User: The target is CchlT, from Actinomycetes.

Target sequence: MLGVMTEVLFSRENGWIPRVIRENGELVLELGAGADANRDPRRFTLPISEAHLAVIRSDLVRHLLLWSAILPLCAAAGIRGPLDERAAVALLDPILLGAPAEVESFFQDIRWDVRRLVAQGADVELLGRGRLFAALGSATERADWSLVREYDANRGRAR

Starting minibinder: SLDNEPLSPDVYFALRDVTINVKNGATDKQILSSARFLLEDVGDPKKAMRIAEDFLKFLKKKLGQ

The predicted pose of the binder on its target:
């Protein structure tokens, strides 16, 4: 009777940002990161709650902050190791549900991928000063990959 | 150029950063400094930065800047 059921509940236009799926009835945050033995991104998942999904849907800044905090854990897993799921799950409440000042304080105590946030348009000087929400306030629009894809398609056509 | 090696995800993100900074009116120095920061740990940072510089030229031509 039971089969594997996977339903995408939320995704952003930029497909590298973690998405939320329902897999066999469970809410799961899913992302591609790192590299496997074939140099393809590895698939990582961690369980989340409905309260977490609600924040992810409504708050791009917290979604990006969470992503940046999960990425070092994915890197630590290497080519074949498992995600430290306990460490990843421990990020959810402080980042998604904490007050902004508490989130900024929490980031002083964890590793996070500053380069990924700058790639989403974060102000690097504000990030360096720990002003995470300010750093991401003006960089919330995104995911227009069309110019990058056009360049990639054409970059072998130099005279 | 005959360089048809696929762009890695890290390079794709750096080119998107260049796009955002161009559209936000950043200077070339700011744009390339940000790209360099994003690309310093890739497998061949010098090649990646050449791509970012070439992309900046492409954007300026495409956007009339």
């Amino acid at each position: 009777m039971l089969g594997v059921m996977t339903e995408v509940l939320f995704s952003r236009e930029n497909g590298w940002i973690p998405r939320v799926i329902r897999e066999n009835g469970e809410l799961v945050l899913e992302l591609g990161a790192g590299a496997d033995a074939n140099r393809d991104p590895r698939r990582f998942t961690l369980p989340i709650s409905e309260a977490h999904l609600a924040v992810i849907r409504s708050d791009l800044v917290r979604h990006l902050l969470l992503w940046s905090a999960i990425l070092p854990l994915c890197a630590a897993a290497g080519i074949r190791g498992p995600l430290d799921e306990r460490a990843a799950v421990a990020l959810l409440d402080p980042i998604l549900l904490g007050a902004p000042a508490e989130v900024e304080s929490f980031f002083q105590d964890i590793r996070w991928d500053v380069r990924r946030l700058v790639a989403q348009g974060a102000d690097v000087e504000l990030l360096g000063r720990g002003r995470l929400f300010a750093a991401l306030g003006s960089a919330t629009e995104r995911a227009d990959w069309s110019l990058v894809r056009e360049y990639d398609a054409n970059r072998g056509r130099a005279r | 150029s005959l360089d048809n090696e696929p762009l890695s995800p890290d390079v794709y993100f750096a080119l998107r950063d260049v796009t955002i900074n161009v559209k936000n009116g950043a200077t070339d120095k700011q744009i390339l400094s940000s790209a360099r920061f994003l690309l310093e740990d890739v497998g061949d940072p010098k090649k990646a930065m050449r791509i970012a510089e070439d992309f900046l030229k492409f954007l300026k031509k495409k956007l009339g800047q």

All structures and binding outcomes discussed here come from computational prediction, and none has been measured in an experiment.

What does F55→V + F58→Y do to the binder?

Advisor: The mutant underperforms the starting design in silico. Both positions are in the binder's third helix, where valine shrinks one aromatic side chain and tyrosine adds a hydroxyl to the other. Neither sequence can be placed reliably on the target, so there are no contacts to explain the difference. The starting sequence remains the working design.

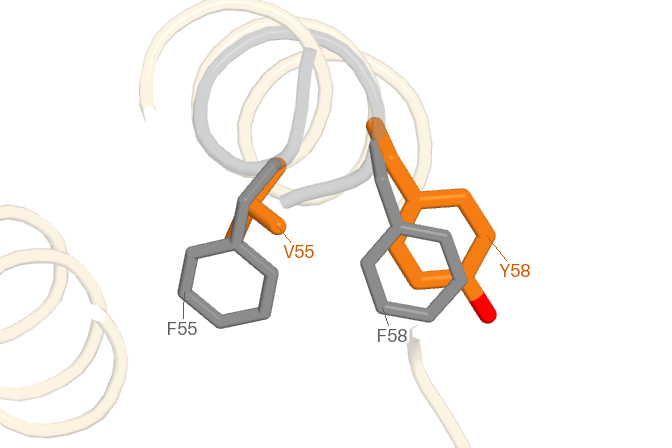
F55→V + F58→Y, with the old binder overlaid on the new pose, old side chains in gray and new ones in orange; target residues, blue in these close-ups, are too distant to appear here. Throughout, dashed lines are the polar contacts of just the one model drawn; the text follows the consensus of the predictions, so the two can differ.

User: What about D10→Q + F58→M + L59→H?

Advisor: The predicted effect is negative. The first helix gives up a negative charge, while the third trades a ring for a flexible chain and a leucine for a polar histidine. The binding position stays uncertain, so the loss cannot be traced to a contact.

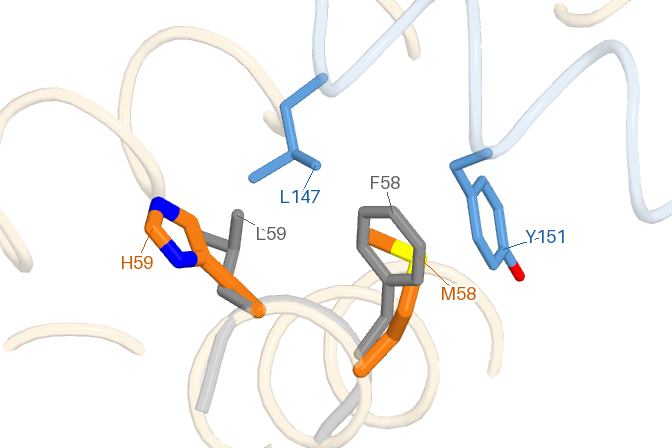
F58→M and L59→H near target L147 and Y151, with the old binder overlaid on the new pose.

User: And L15→E + I20→V, both in the first helix?

Advisor: This pair is expected to reduce affinity. Glutamate puts a charge where there was a hydrophobic side chain, a more drastic change than shortening isoleucine to valine. That makes L15→E the likelier cause, though this is an inference from chemistry, with no dependable pose behind it.

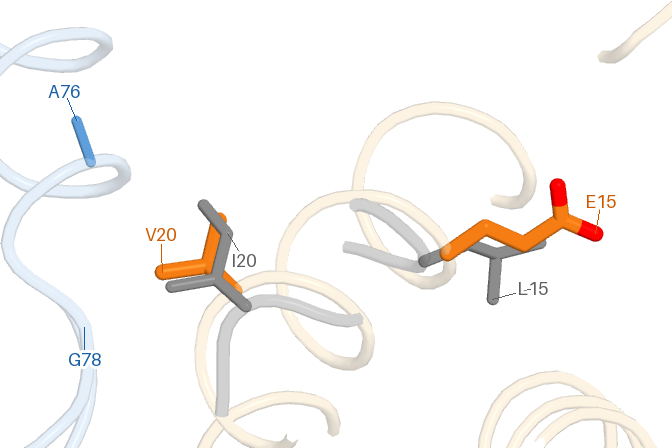
L15→E and I20→V with target A76 and G78, the old binder overlaid on the new pose.

User: How does R16→K + F58→M fare?

Advisor: The modelled interaction gets weaker. Lysine keeps the positive charge in the first helix but has fewer ways to donate hydrogen bonds than arginine, and methionine removes a flat aromatic face from the third. The complex is too uncertain to show which matters.

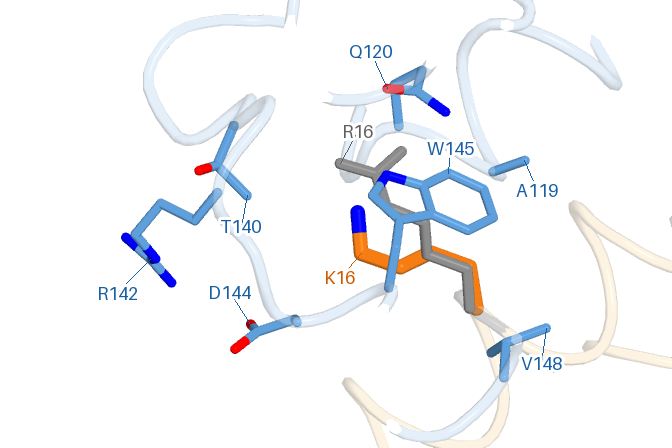
R16→K beside target A119, Q120, D144 and W145.

User: What happens with Y12→S + F55→P?

Advisor: It gives a predicted loss. Aromatic rings disappear from the first and third helices, and proline, which lacks a backbone NH, tends to disrupt a helix. Either could contribute, but the model offers no trustworthy interface in which to check.

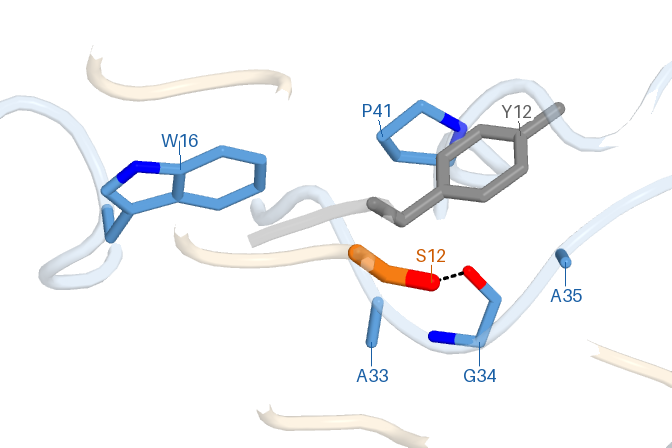
Y12→S with target W16, A33, G34, A35 and P41, the old binder overlaid on the new pose.

User: Suppose the mutations are R16→H + I51→L.

Advisor: Predicted binding is about unchanged, although this mutant does take up a defined position on the target. Binder H16 hydrogen-bonds to the backbone of target D144 and rests against W145, while binder L51, in the third helix, only grazes target Y151 and R155. These contacts bring no clear advantage, so the mutations are not kept.

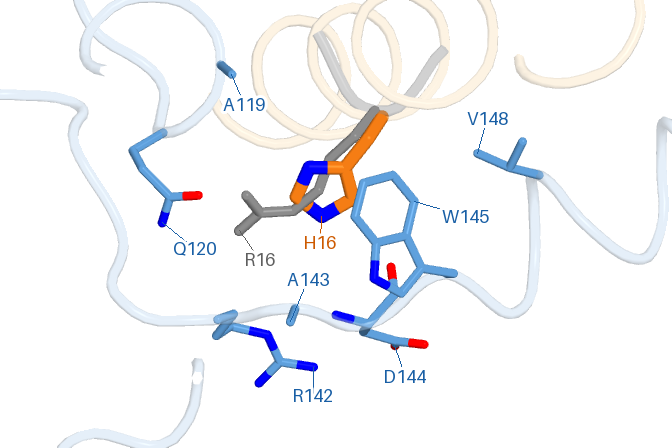
R16→H among target A119, Q120, D144 and W145.

User: What is the result of D10→Y + Y12→R + L59→D?

Advisor: In silico, it underperforms the working design, which is still the starting sequence. The first helix gains a ring at one position and exchanges a ring for a positive charge at another, while a hydrophobic residue in the third helix becomes acidic. With no settled pose, the effects cannot be separated.

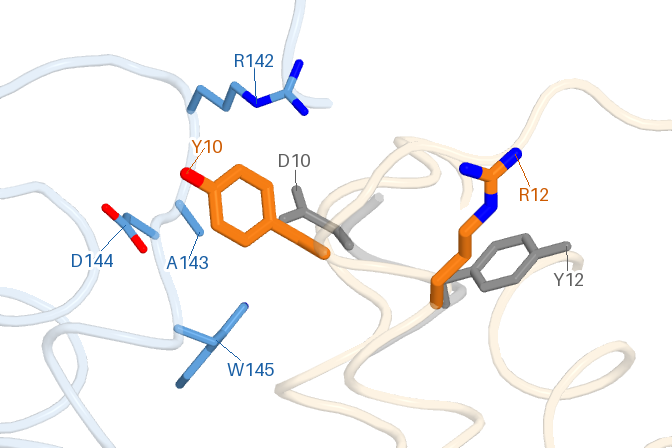
D10→Y and Y12→R near target R142, A143, D144 and W145, with the old binder overlaid on the new pose.

User: And I20→V + F37→G?

Advisor: The predicted effect is roughly neutral, and the working design stays as it is. Glycine removes a whole side chain from the second helix, which is a substantial change. Since neither sequence docks convincingly, however, the tie says little about what F37 could offer in a formed interface.

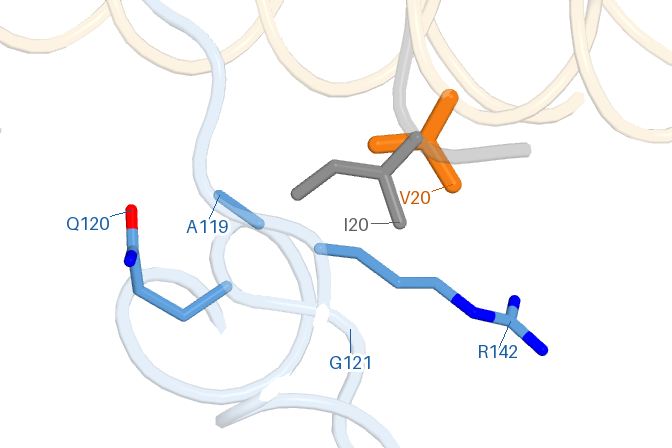
I20→V near target A119, Q120, G121 and R142.

User: What does F58→M + L59→F give?

Advisor: A predicted loss. The pair effectively moves a phenylalanine one step along the third helix, and the placement on the target remains unresolved. Every mutant containing F58→M has done worse, but always with other mutations present, so methionine alone cannot be blamed.

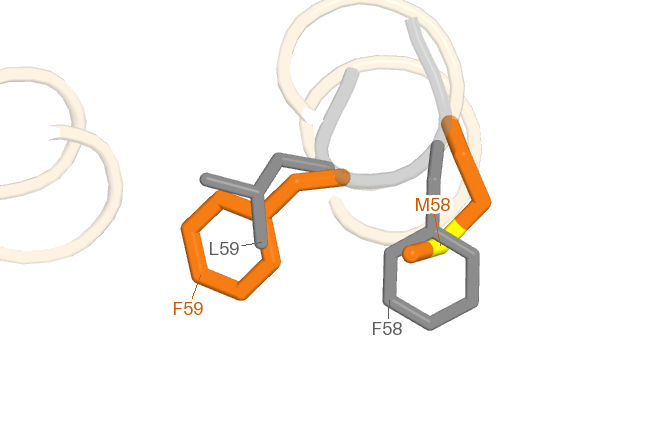
F58→M + L59→F, with the old binder overlaid on the new pose and no target residue near enough to draw.

User: How about F13→M + I20→L?

Advisor: The modelled interaction stays about the same. Both mutations exchange one hydrophobic side chain for another in the first helix, and the binder still finds no well-defined site. Neither is carried forward.

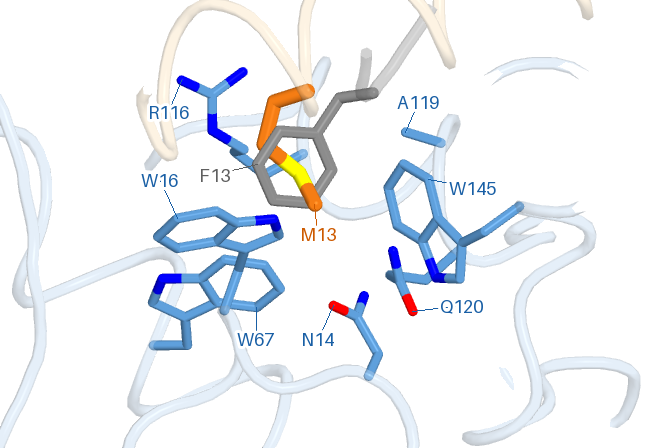
F13→M with target residues including R116, A119, Q120 and W145.

User: What comes of S1→N + A26→K?

Advisor: This mutant is expected to enhance affinity greatly, and it becomes the working design. The binder now has a reliable pose, in which K26, in the loop between its first two helices, forms a salt bridge with target D123. Alanine has neither the reach nor the charge for that pairing. N1, at the binder's N-terminus, makes no lasting contact with the target. The lysine is therefore the more plausible source of the gain, perhaps by fixing the binder's orientation, though the two mutations are not tested apart.

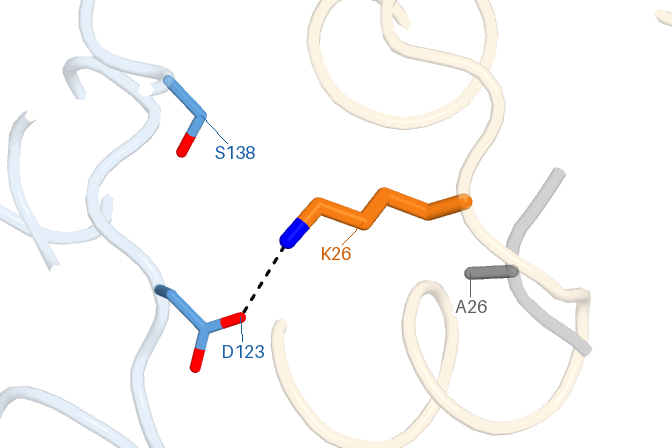
A26→K with target D123 and S138.

User: On that background, what does I20→L + K23→Q + L38→W do?

Advisor: The modelled interaction gets much weaker, and the defined pose is lost. In the working design, binder I20 lies against target Q120, G121 and T140, and binder K23 forms a salt bridge with target D144. Binder L38, in the second helix, fits against target R115, V118 and A119.

Glutamine cannot keep the charge pairing, and tryptophan may be too bulky for the space that leucine fills. I20→L was part of a neutral mutant earlier, but without a settled interface, so it cannot be cleared either.

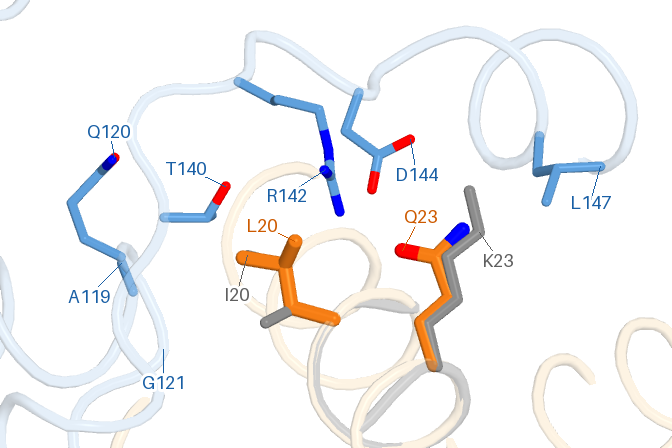
I20→L and K23→Q near target Q120, G121, T140 and D144, with the mutant overlaid on the earlier design's pose.

User: What about D3→N + N4→D + S33→K?

Advisor: The predicted effect is positive, and all three mutations enter the working design. Binder S33, in the second helix, had no persistent partner, whereas K33 reaches target E125 and forms a salt bridge. In the binder's N-terminal loop, D3→N gives up a salt bridge with target R159 and leans on R155 instead, while position 4 only brushes R155 before and after. The new lysine is a reasonable explanation for the net gain, since it matches another acidic residue close to target D123.

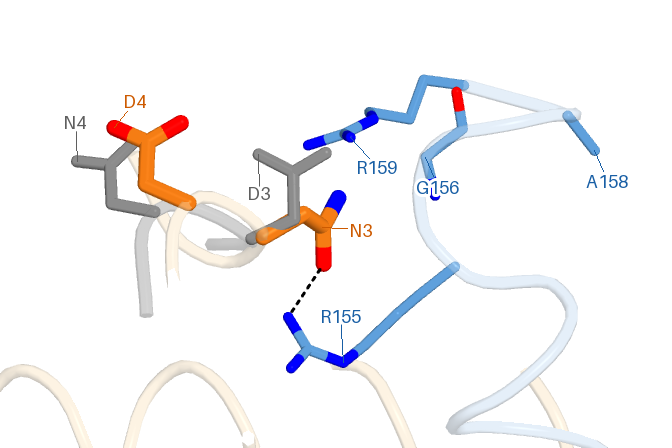
D3→N and N4→D near target R155, G156, A158 and R159.

User: And N3→Q + F13→V?

Advisor: The mutant outperforms the working design in silico and replaces it. The contacts at these positions do not explain why, because both become lighter. Binder N3 lay against target R155, which Q3 hardly reaches. Binder F13 pressed on target W145, whereas V13 just skims W145 and A119. The smaller residue might let neighboring side chains settle better, but that is conjecture. The result does suggest that a ring at position 13 is dispensable.

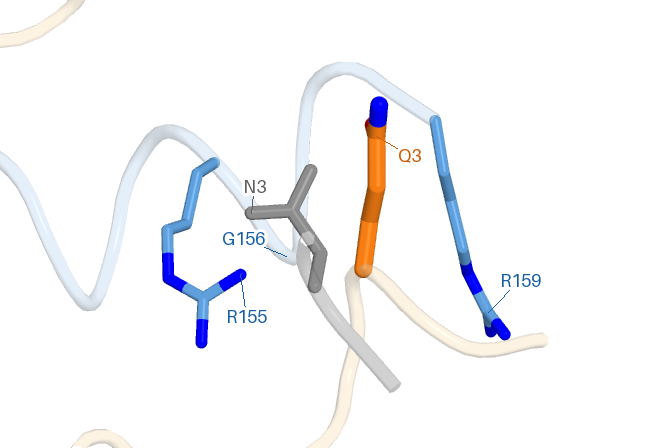
N3→Q near target R155, G156 and R159.

User: How does D54→E + F55→A turn out?

Advisor: It brings a large predicted loss. Both residues are in the binder's third helix, facing the helix near the target's C-terminus. E54 preserves what D54 did, hydrogen-bonding to target Y151 and lying against it. F55, however, covered target L147, V148 and Y151, and alanine retains only Y151.

Binder T19 and L63 pick up contact with target L147, evidently without making up the difference. The likely cause is the missing phenyl ring, which buried a hydrophobic patch that a methyl group cannot span. The mutations are not kept.

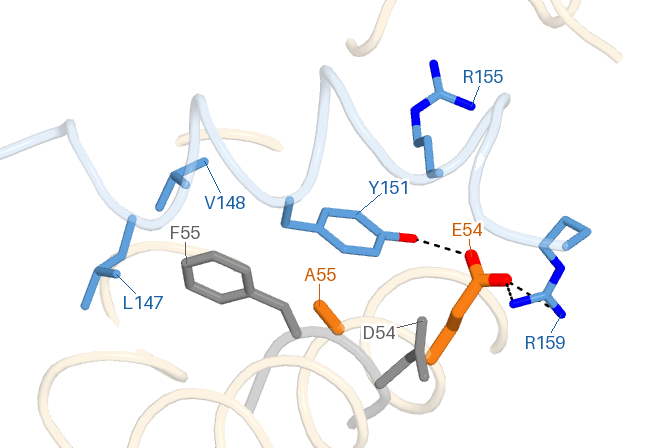
D54→E + F55→A facing target L147, V148, Y151 and R155.

User: What is predicted for L15→V + R16→M + K23→A?

Advisor: Affinity is expected to fall sharply, and the binder no longer holds a reliable position. All three sites are in its first helix. Binder L15 was nestled against target V148 and Y151, and valine is shorter and less suited to a helix. Binder R16 hydrogen-bonded to target Q120 and the backbone of A119 while lying against W145. Methionine could supply nonpolar contact, but it cannot donate those bonds.

Binder K23 has only marginal contact with target D144 and L147 in the current working design. That points toward positions 15 and 16, without separating them.

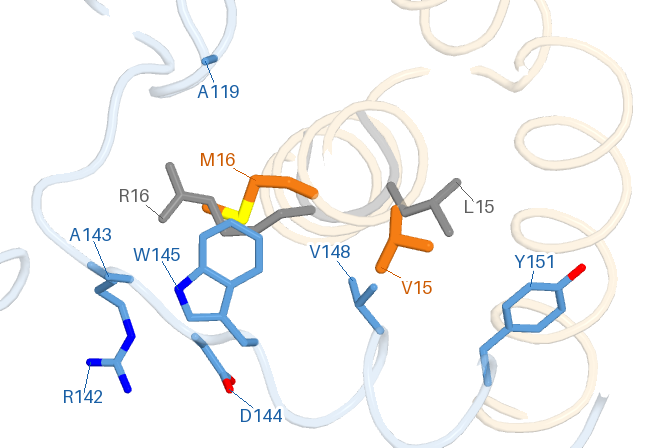
L15→V and R16→M near target A119, W145, V148 and Y151, with the mutant overlaid on the earlier design's pose.

User: And L38→I + F58→K?

Advisor: This one underperforms by a wide margin in silico. Binder L38 touched target R115, V118 and A119, but isoleucine, which branches closer to the backbone, keeps only V118. Binder F58 lay across target E150 and Y151. K58 keeps Y151 alone and forms no salt bridge with E150, despite its complementary charge.

Binder F55 and L59 also lose their hold on target L147. Packing thus thins along both the second and third helices, which probably accounts for the loss, although the share of each mutation is unknown.

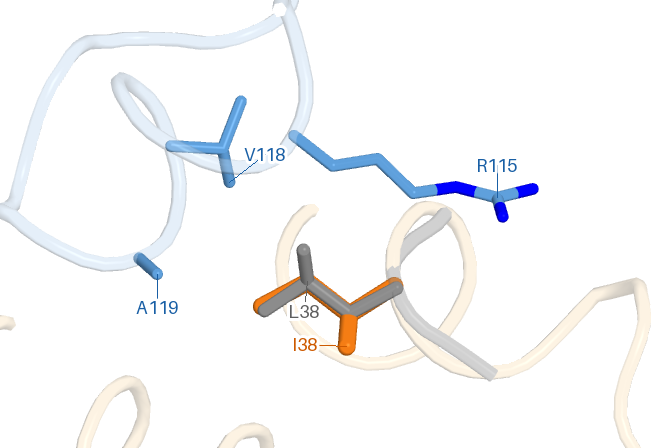
L38→I beside target R115, V118 and A119.

User: What does N1→L + K33→Q do?

Advisor: The predicted effect is strongly negative. Binder position 1 has no stable target contact as either asparagine or leucine. K33 both lay against target E125 and formed a salt bridge with it, whereas neutral Q33 scarcely makes contact.

The changes extend into the binder's first helix. R16 loses its hydrogen bond to target Q120, N24 loses its bond to the backbone of target S138, and I20 leaves target T140 while gaining G121. This suggests that the K33 salt bridge helps keep the wider interface aligned, in keeping with the earlier gain when lysine replaced serine, though neither mutant changes position 33 alone.

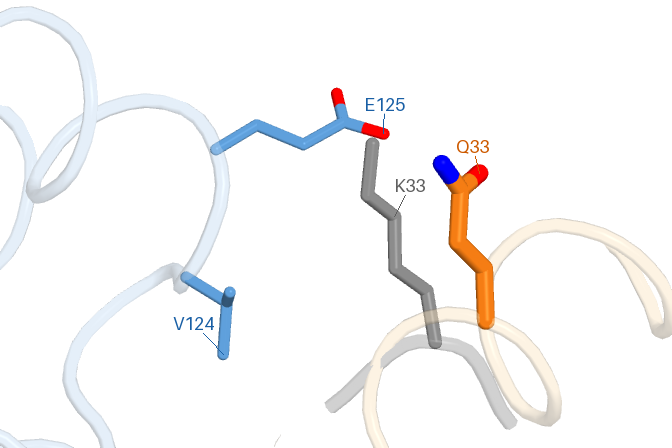
K33→Q next to target V124 and E125.

User: Which design comes out best overall?

Advisor: The working design reached with N3→Q + F13→V. Relative to the start it carries S1→N + D3→Q + N4→D + F13→V + A26→K + S33→K. It is predicted to bind far better, and its interface is modelled with confidence.

Final sequence: NLQDEPLSPDVYVALRDVTINVKNGKTDKQILKSARFLLEDVGDPKKAMRIAEDFLKFLKKKLGQ

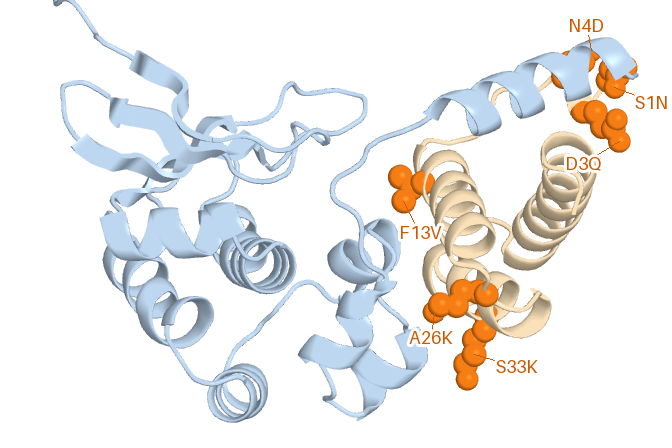
The whole final complex, with the target in pale blue, the binder in pale orange and the side chains that differ from the start as orange spheres.

User: So what does this target want from a binder?

Advisor: The predictions favor a hydrophobic center bordered by matched charges. The best-supported charges are lysines at binder positions 26 and 33, facing target D123 and E125. In the final model, binder K62 also pairs with target E150, and binder D4 with target R159, although position 62 is never varied and the D4 pairing is absent when that residue first appears.

The target helix bearing W145, L147, V148 and Y151 favors large hydrophobic or aromatic partners, supplied by binder L7, Y12, L15, F55, F58 and L59. The target surface around R115, V118 and A119 takes binder F37 and L38, and leucine's particular shape appears to matter, since mutants with isoleucine or tryptophan at 38 both show large predicted losses.

Hydrogen bonds complete the modelled fit. Binder R16 reaches target Q120 and the A119 backbone, with binder I20 packed alongside on Q120 and T140. Binder N24 bonds to the target S138 backbone, binder Y12 to target D152, and binder D54 to target Y151.

Because every mutant combines mutations, the advice on any single position is an inference. With that limit, the predictions favor keeping the positive charges at 26 and 33 and the hydrogen-bond donor at 16, and they disfavor shrinking 15 or 55, reshaping 38, or replacing the ring at 58 with a charged chain.